# Shaping a minibinder against Head protein

A tryptophan near the end of the Head protein chain stands out in the site this minibinder covers, a mostly helical surface where nonpolar side chains mix with lysines and an arginine. All structures and outcomes here come from computational predictions of the interface, not from measurements.

Target sequence: MKQDYNPNDLKANKNNYFNIAYKILLYLKYCYENGIEVDPDILSSENIGISEKQFVLTLQMLLEDGYIKGVSLKPTIQGPTIICNIQDTYATSSGLQYLIENSMMHKAYKVSKEVRDWIPLLK

Starting binder, with 64 residues and three helices: SKAWDERLFLLAFSIEPNSPESLQEFMNALNDLIAIEAKKYGLSDEEIQKIQFKTSEKIAKAVQ

In silico complex, binder last:
Amino acid sequence: MKQDYNPNDLKANKNNYFNIAYKILLYLKYCYENGIEVDPDILSSENIGISEKQFVLTLQMLLEDGYIKGVSLKPTIQGPTIICNIQDTYATSSGLQYLIENSMMHKAYKVSKEVRDWIPLLK
Amino acid sequence: SKAWDERLFLLAFSIEPNSPESLQEFMNALNDLIAIEAKKYGLSDEEIQKIQFKTSEKIAKAVQ
């Protein structure tokens, strides 16, 4: 799904590395916790709302830093790099730690899951 | 419960991770879900408000 973007809105850098890494790591954590296979339509440049080049570079940085594994980036002859095995992508423990340390929103999200567990116990 | 996880995931996925405005949007949605879910277990409005307050305190501490 395309994200609405106003070119005149310079207040927020929504396409920076940290926000994109957050989205990728959050989705991978969600898949792991719920036993869901990674959906290539969700884990995609189109769904995140960025260019394919930026998506590939972000995946490369996450792979090089050891934050994700499973996906491969393959150069082509005189063409763009191809993303292989995107459905096999998973977050490493270092990637999960990075998510926790760099996201106020993830901290709030984690509490929300704990609250769900409280409600049945309050009867 | 899968609906709870999916709704909050989609919200957390769609918003900026370090914005106070995004945190408030998340908190508002969470409070609505708390009310819906707690009513399924027969909790009163007073009990629901207590959960919402406790949740807000816990999130404020976690975010600091």

Each candidate is made from, and compared with, the parent, meaning the best design so far. Mutations are always in the binder.

## Helix 3 and the face of helix 1

Binder Lys58 forms a salt bridge with target Glu114 and leans on Trp118, while binder Ile36 has no lasting target contact. Could you tell me whether Ile36Ala/Lys58Met improves affinity?

Yes, predicted affinity improves, and this candidate becomes the parent. Met58 gives up the salt bridge but lies against target Val111 and Trp118. Its nonpolar chain plausibly suits that patch, though Ala36 may contribute too.

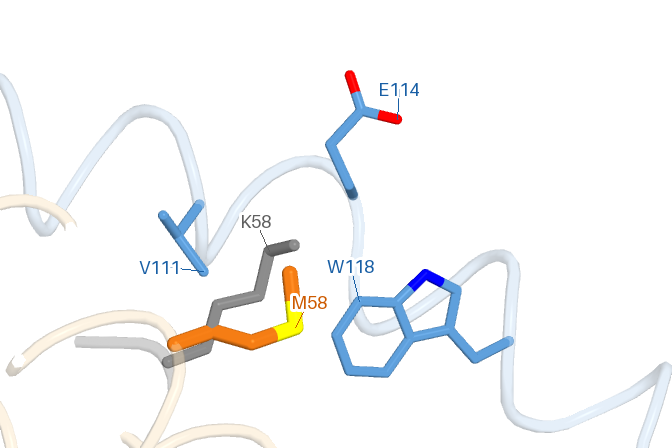
Lys58Met is shown with the old side chain in gray, the new one in orange, and target Val111, Glu114 and Trp118 in blue. Each close-up shows one of several predicted models, with close polar atoms joined by dashes; the description keeps to bonds found in a majority of the models.

Binder Phe9 sits among target Leu26, Tyr27, Tyr30 and Tyr109, and binder Leu30 meets target Ser112. Does Phe9Ile/Leu30Ile reduce affinity?

Yes, computed affinity decreases. Both isoleucines keep those neighbors, and Ile30 adds target Ala108, but binder Trp4 and Leu8 lose their hold on Ser112. Branching near the backbone may shift how the helices sit.

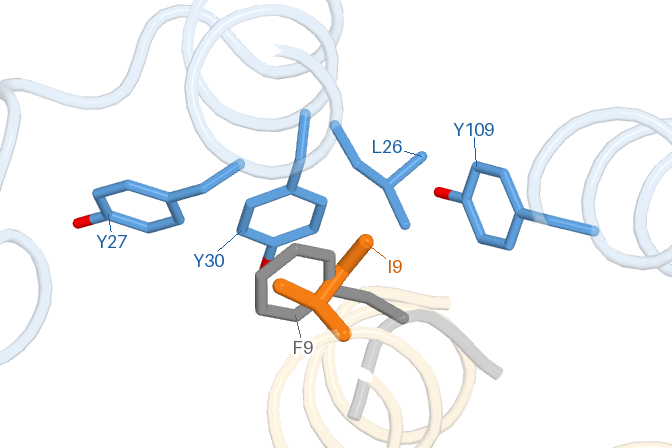
Phe9Ile is shown among target Leu26, Tyr27, Tyr30 and Tyr109.

Binder Asp5 grazes target Tyr30 and Lys113, and binder Pro20 grazes target Met104. Does Asp5Arg/Pro20Tyr improve recognition of the target?

No, predicted recognition worsens sharply, and the binder cannot be placed reliably. Arg5 may be repelled by target Lys113 and Arg116, or losing the proline may unsettle the start of helix 2.

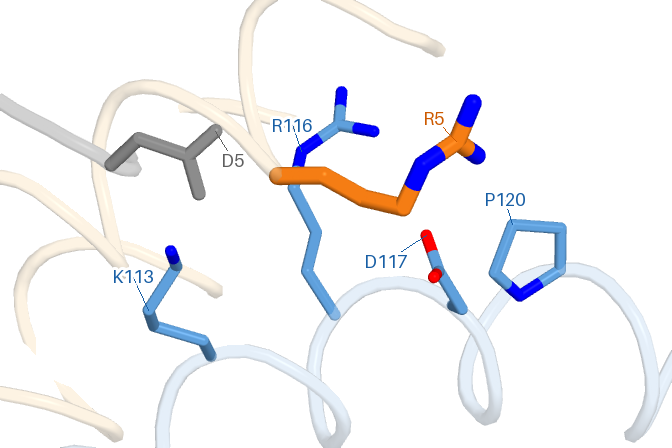
Asp5Arg is laid onto the parent's pose near target Lys113, Arg116 and Asp117.

## The first loop and its flanking helices

Binder Pro17 rests against target Asn19 and Tyr22 and shares backbone hydrogen bonds with Met104 and Met105. Binder Glu6 only brushes target Tyr30. Would you keep Glu6Ala/Pro17Gly or drop it?

Drop it; modelled binding suffers badly. No dependable arrangement emerges, perhaps because glycine loosens a loop that proline holds in shape, although the mutations are not separated.

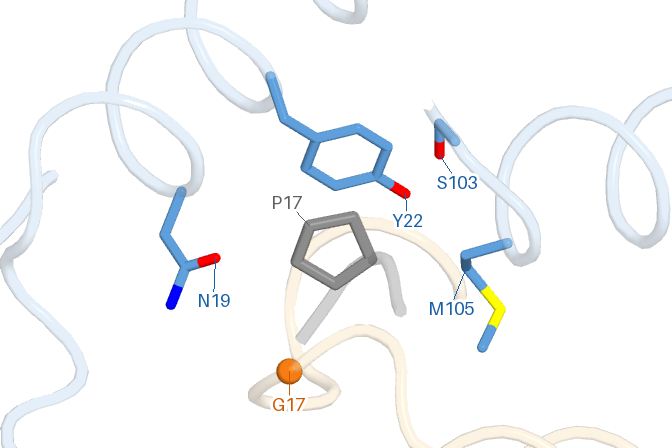
Pro17Gly is laid onto the parent's pose beside target Asn19, Tyr22 and Met105.

Binder Asp5 just reaches target Tyr30 and Lys113, and binder Ser19 skims target Met104. Should I prioritize Asp5Glu/Ser19Val?

No, predicted binding falls. Glu5 gains a salt bridge to target Lys113 and a hydrogen bond to Asn34, but nears the negative Glu33, while Val19 makes no stable contact. That repulsion, or the loss of hydrogen bonds to target Tyr22 and Met104, may outweigh the gains.

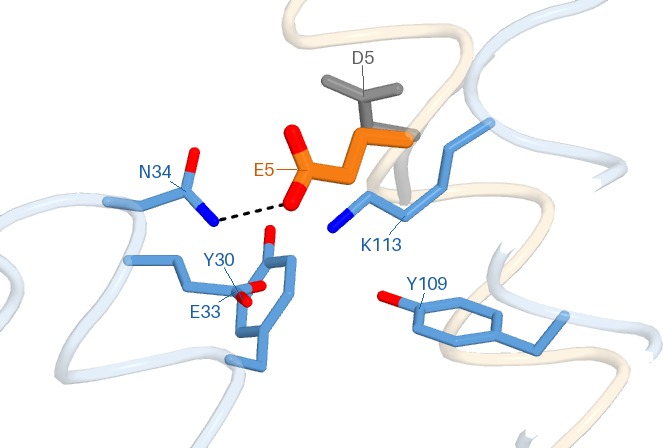
Asp5Glu is shown with target Tyr30, Glu33, Asn34 and Lys113.

Binder Phe13 lies along target Lys23 and hydrogen-bonds to it through the backbone. Binder Leu43 hardly reaches target Ile119, Leu122 and Lys123. May I ask whether Phe13Trp/Leu43Glu is bad news?

Yes, it is bad news for predicted binding. Trp13 extends to target Leu26, Asn47 and Ile48, and Glu43 settles against Lys123. These added contacts do not explain the decline.

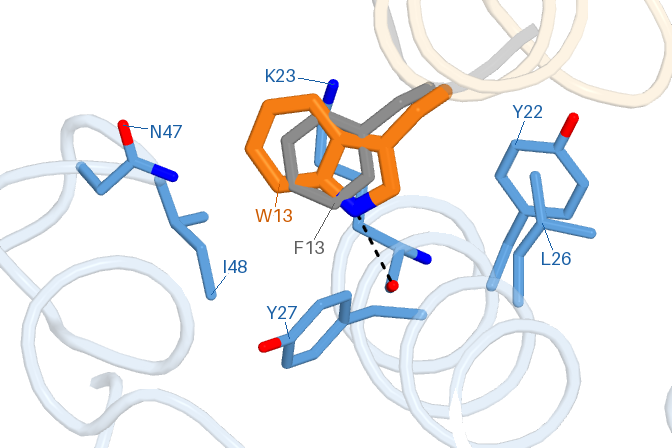
Phe13Trp is shown with target Lys23, Leu26, Asn47 and Ile48.

## Along the target's C-terminal stretch

Binder Leu8 nestles against target Tyr109, Ser112 and Lys113. Binder Tyr41 covers target Ile119 and Pro120, with a backbone hydrogen bond to Lys123. Could you say whether Leu8Asp/Tyr41Val improves affinity?

No, expected affinity drops steeply, and the binder's position becomes uncertain. Aspartate probably puts a charge where nonpolar packing is needed, and valine may be too short to replace the ring.

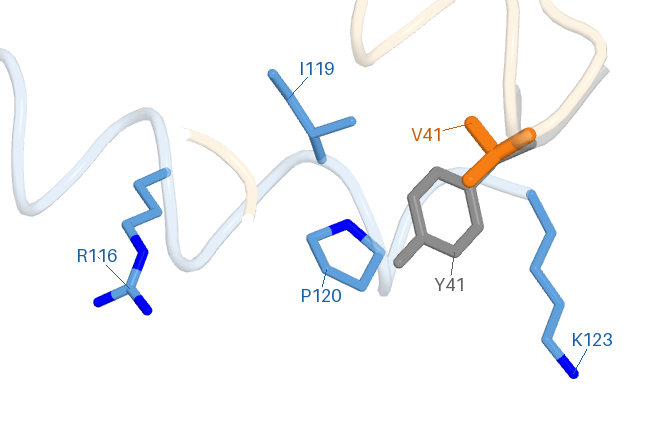
Tyr41Val is shown near target Ile119, Pro120 and Lys123.

Binder Ser1 touches target Arg116, and binder Leu30 touches target Ser112. Does Ser1Asn/Leu30Glu reduce affinity?

Yes, computed affinity decreases greatly. Asn1 largely lets go of Arg116, while Glu30 adds a hydrogen bond to Ser112. That bond may not repay the cost of taking a charged group away from water.

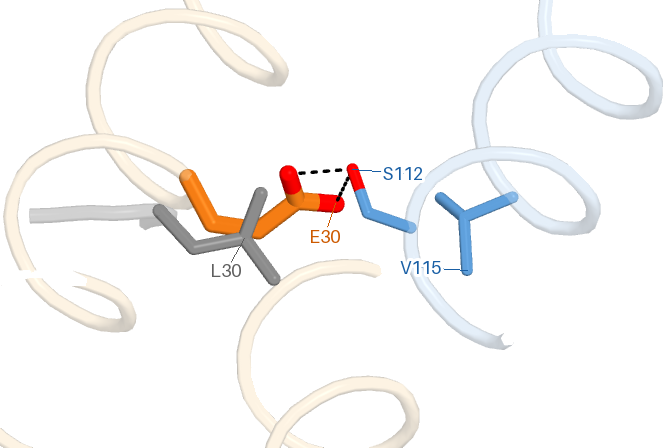
Leu30Glu is shown beside target Ser112 and Val115.

## Around the target's methionine pair

Binder Asn18 hydrogen-bonds to the backbone of target Asn102 and Met104, and binder Phe26 presses against target Met105, Ala108 and Ser112. Does Asn18Ala/Phe26Ala confer better recognition?

No, modelled recognition is far worse, with no trustworthy placement. Alanine offers neither the amide nor the ring, so either loss could be responsible.

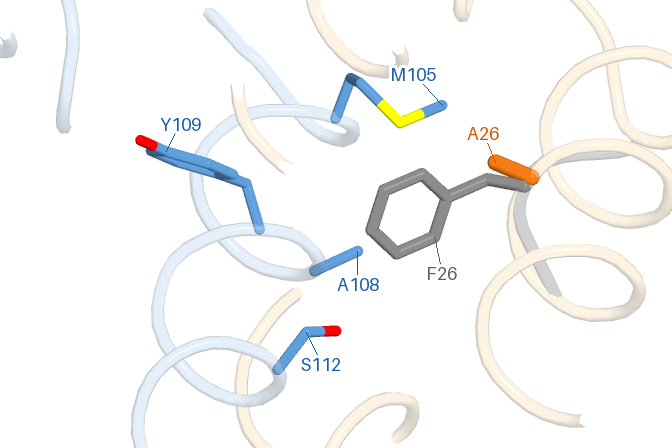
Phe26Ala is laid onto the parent's pose against target Met105, Ala108, Tyr109 and Ser112.

Binder Pro17 spans target Asn19, Tyr22 and the backbone of Met104 and Met105, while binder Ala62 brushes target Lys107 and Val111. Would you keep Pro17Asp/Ala62Leu?

Drop it; predicted binding suffers heavily. Asp17 retains only faint contact and loses the backbone hydrogen bonds, and Leu62 gains nothing. The loop may depend on proline's rigid, nonpolar ring.

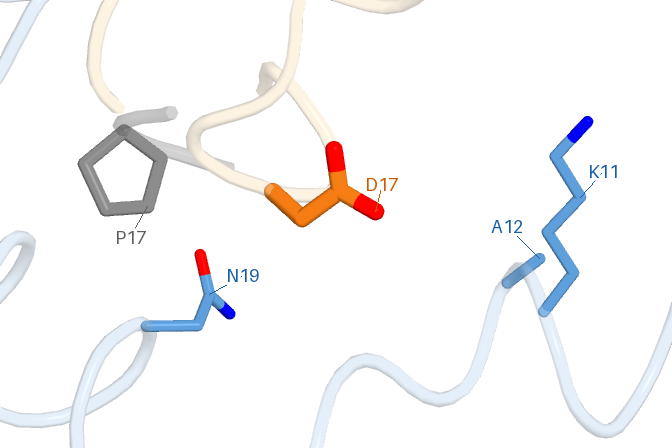
Pro17Asp is shown near target Lys11, Ala12 and Asn19, with the parent laid onto the new pose.

Binder Pro17 holds those same contacts in the parent, and binder Glu37 forms a salt bridge with target Arg116 and touches Ile119. Should I put Pro17Ser/Glu37Trp high on the list to make?

No, expected binding falls a long way, and the complex is poorly defined. A looser loop is again plausible, but so is harm from replacing a charge pair with a bulky ring.

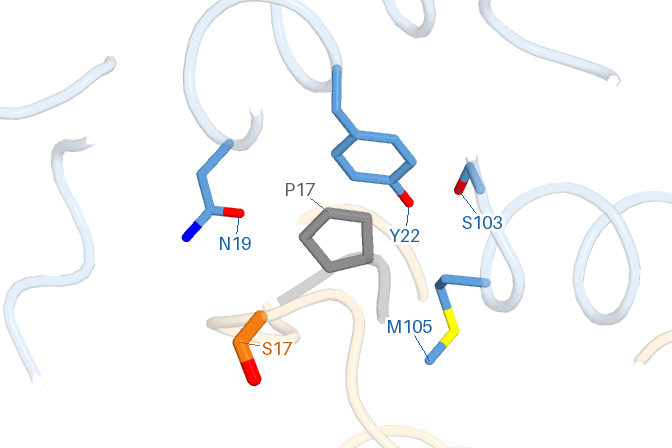
Pro17Ser is laid onto the parent's pose beside target Asn19, Tyr22 and Met105.

Binder Phe13 contacts target Lys23, and binder Glu37 pairs with target Arg116 beside Ile119. Is Phe13Ile/Glu37Lys bad news for binding?

Yes, the prediction is very bad news, and it gives no credible binding geometry. Lys37 would face the positive Arg116, and isoleucine may fit position 13 less well than a flat ring.

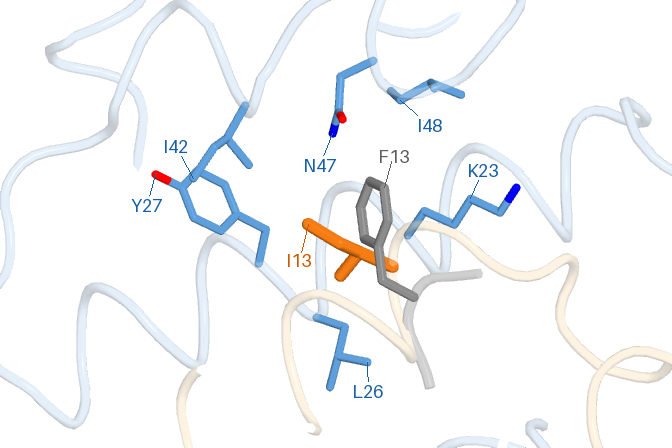
Phe13Ile is shown with target Lys23, Leu26 and Tyr27.

## Helix 1 and the second loop

Binder Trp4 hydrogen-bonds to the backbone of target Ser112 and lies on Val115 and Arg116. Binder Leu43 only skims target Ile119, Leu122 and Lys123. Would you tell me whether Trp4Tyr/Leu43Phe improves affinity?

Yes, predicted affinity improves, and both mutations pass into the parent. Tyr4 keeps the hydrogen bond and the Arg116 contact, while Phe43 sits firmly against the residues that leucine skimmed, which may account for the gain. Binder Asp5 also regains a salt bridge to Arg116, though Pro17 loses its backbone hydrogen bonds.

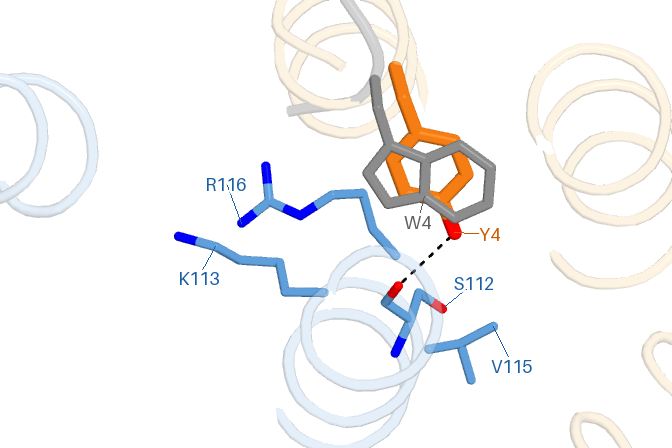
Trp4Tyr is shown with target Ser112, Val115 and Arg116.

Binder Leu8 meets target Tyr109, Ser112 and Lys113. Binder Ala12 also meets Tyr109, and its backbone hydrogen-bonds to target Tyr22. Does Leu8Ile/Ala12Ser reduce affinity?

Yes, computed affinity decreases sharply. Both positions keep their partners and binder Pro17 recovers its backbone bonds, so the contacts offer no explanation. Possibly helix 1 weakens, since both new residues favor helices less.

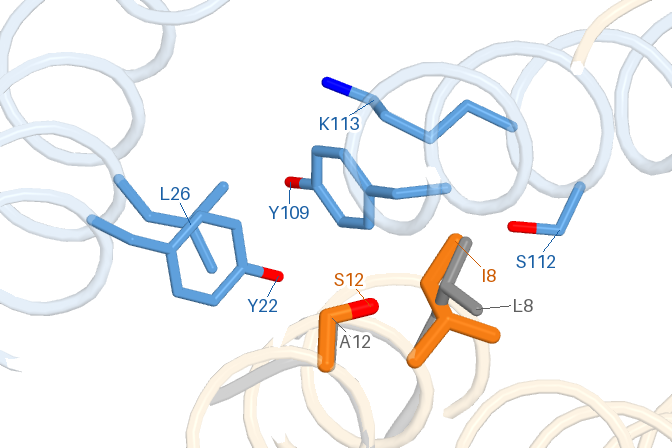
Leu8Ile/Ala12Ser is shown with target Tyr22, Tyr109, Ser112 and Lys113.

## Helix 3 and the rim of the interface

Binder Tyr4 engages target Ser112 and Arg116, and binder Ile59 fits against target Ala108 and Val111. Does Tyr4Trp/Ile59Tyr improve recognition?

No, predicted recognition worsens greatly. Trp4 spreads onto target Val115 and Ile119, but Tyr59 loses Val111, and binder Leu8 and Ala12 lose packing. Since earlier parents carry Trp4, an oversized Tyr59 is the likelier cause.

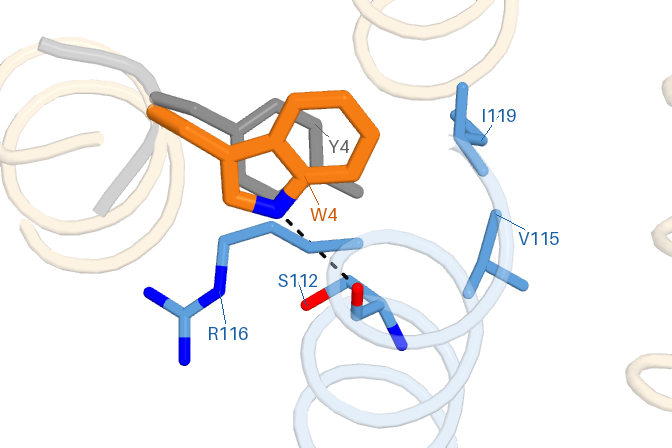
Tyr4Trp is shown with target Ser112, Val115, Arg116 and Ile119.

Binder Ala38 grazes target Ile119, and binder Ile51 rests on target Leu122. Would you keep Ala38Leu/Ile51Tyr or drop it?

Drop it; modelled binding suffers. Leu38 reaches target Leu121 and Tyr51 moves to Trp118 and Ile119, while binder Phe13, Leu30 and Glu37 lose contacts. The added bulk seems to push the binder out of register.

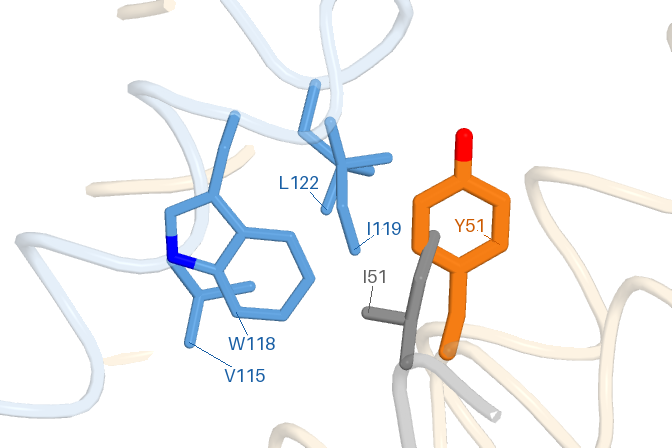
Ile51Tyr is shown with target Trp118, Ile119 and Leu122.

Binder Arg7 has no regular partner on the target, and binder Ile15, in the first loop, touches target Met105. Should I prioritize Arg7Gln/Ile15Ser?

Yes, predicted binding rises greatly, making this the new parent. Gln7 stays clear of the target and Ser15 still touches Met105. Binder Pro17 recovers its backbone bonds and Leu23 reaches Met105, but Leu8Ile/Ala12Ser shows the same gains, so they cannot be the whole reason. Serine may suit the loop, or less positive charge may help near this basic surface.

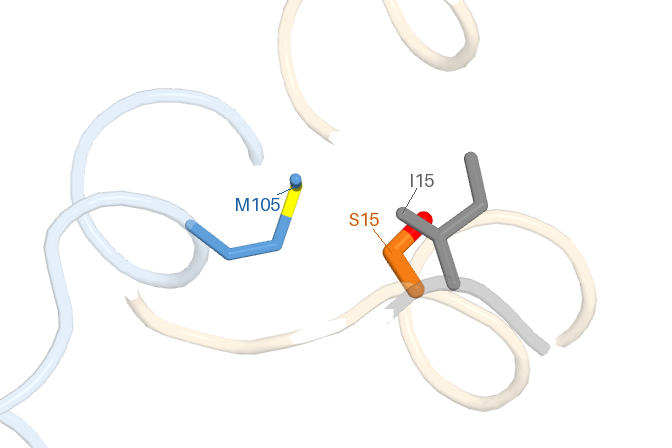
Ile15Ser is shown beside target Met105.

## The whole interface

The best design overall carries Trp4Tyr/Arg7Gln/Ile15Ser/Ile36Ala/Leu43Phe/Lys58Met. It is predicted to bind far better than the start, with a confidently modelled interface.

Final sequence: SKAYDEQLFLLAFSSEPNSPESLQEFMNALNDLIAAEAKKYGFSDEEIQKIQFKTSEMIAKAVQ

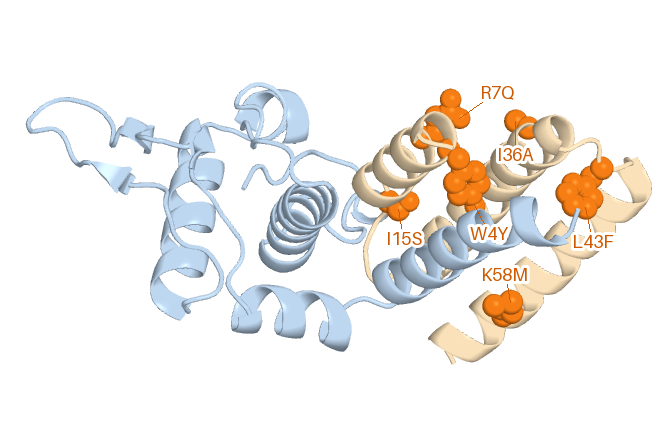
The final complex shows the target in pale blue and the binder in pale orange, with side chains that differ from the start as orange spheres.

The predictions favor a broad nonpolar face on the binder. Leu8, Phe9 and Phe13 cover the target's tyrosine-rich patch, Phe26, Leu30 and Ile59 follow the target from Met105 to Ser112, and Met58, Tyr41 and Phe43 meet the stretch from Trp118 to Lys123. In the binder's first loop, they favor a small Ser15, a rigid Pro17 and an Asn18 that bonds to the target backbone. Near target Arg116, they favor a hydrogen-bonding aromatic at binder position 4 and the acidic Asp5 and Glu37.

They disfavor negative charge at binder positions 8 and 30, positive charge at 5 and 37, replacing Pro17, trimming Phe26 or Tyr41, isoleucine at 8, 9 or 13, and extra bulk at 13, 38, 51 or 59. Every candidate pairs two mutations, so each single-position preference remains an inference, and added contacts alone are a poor guide to predicted binding.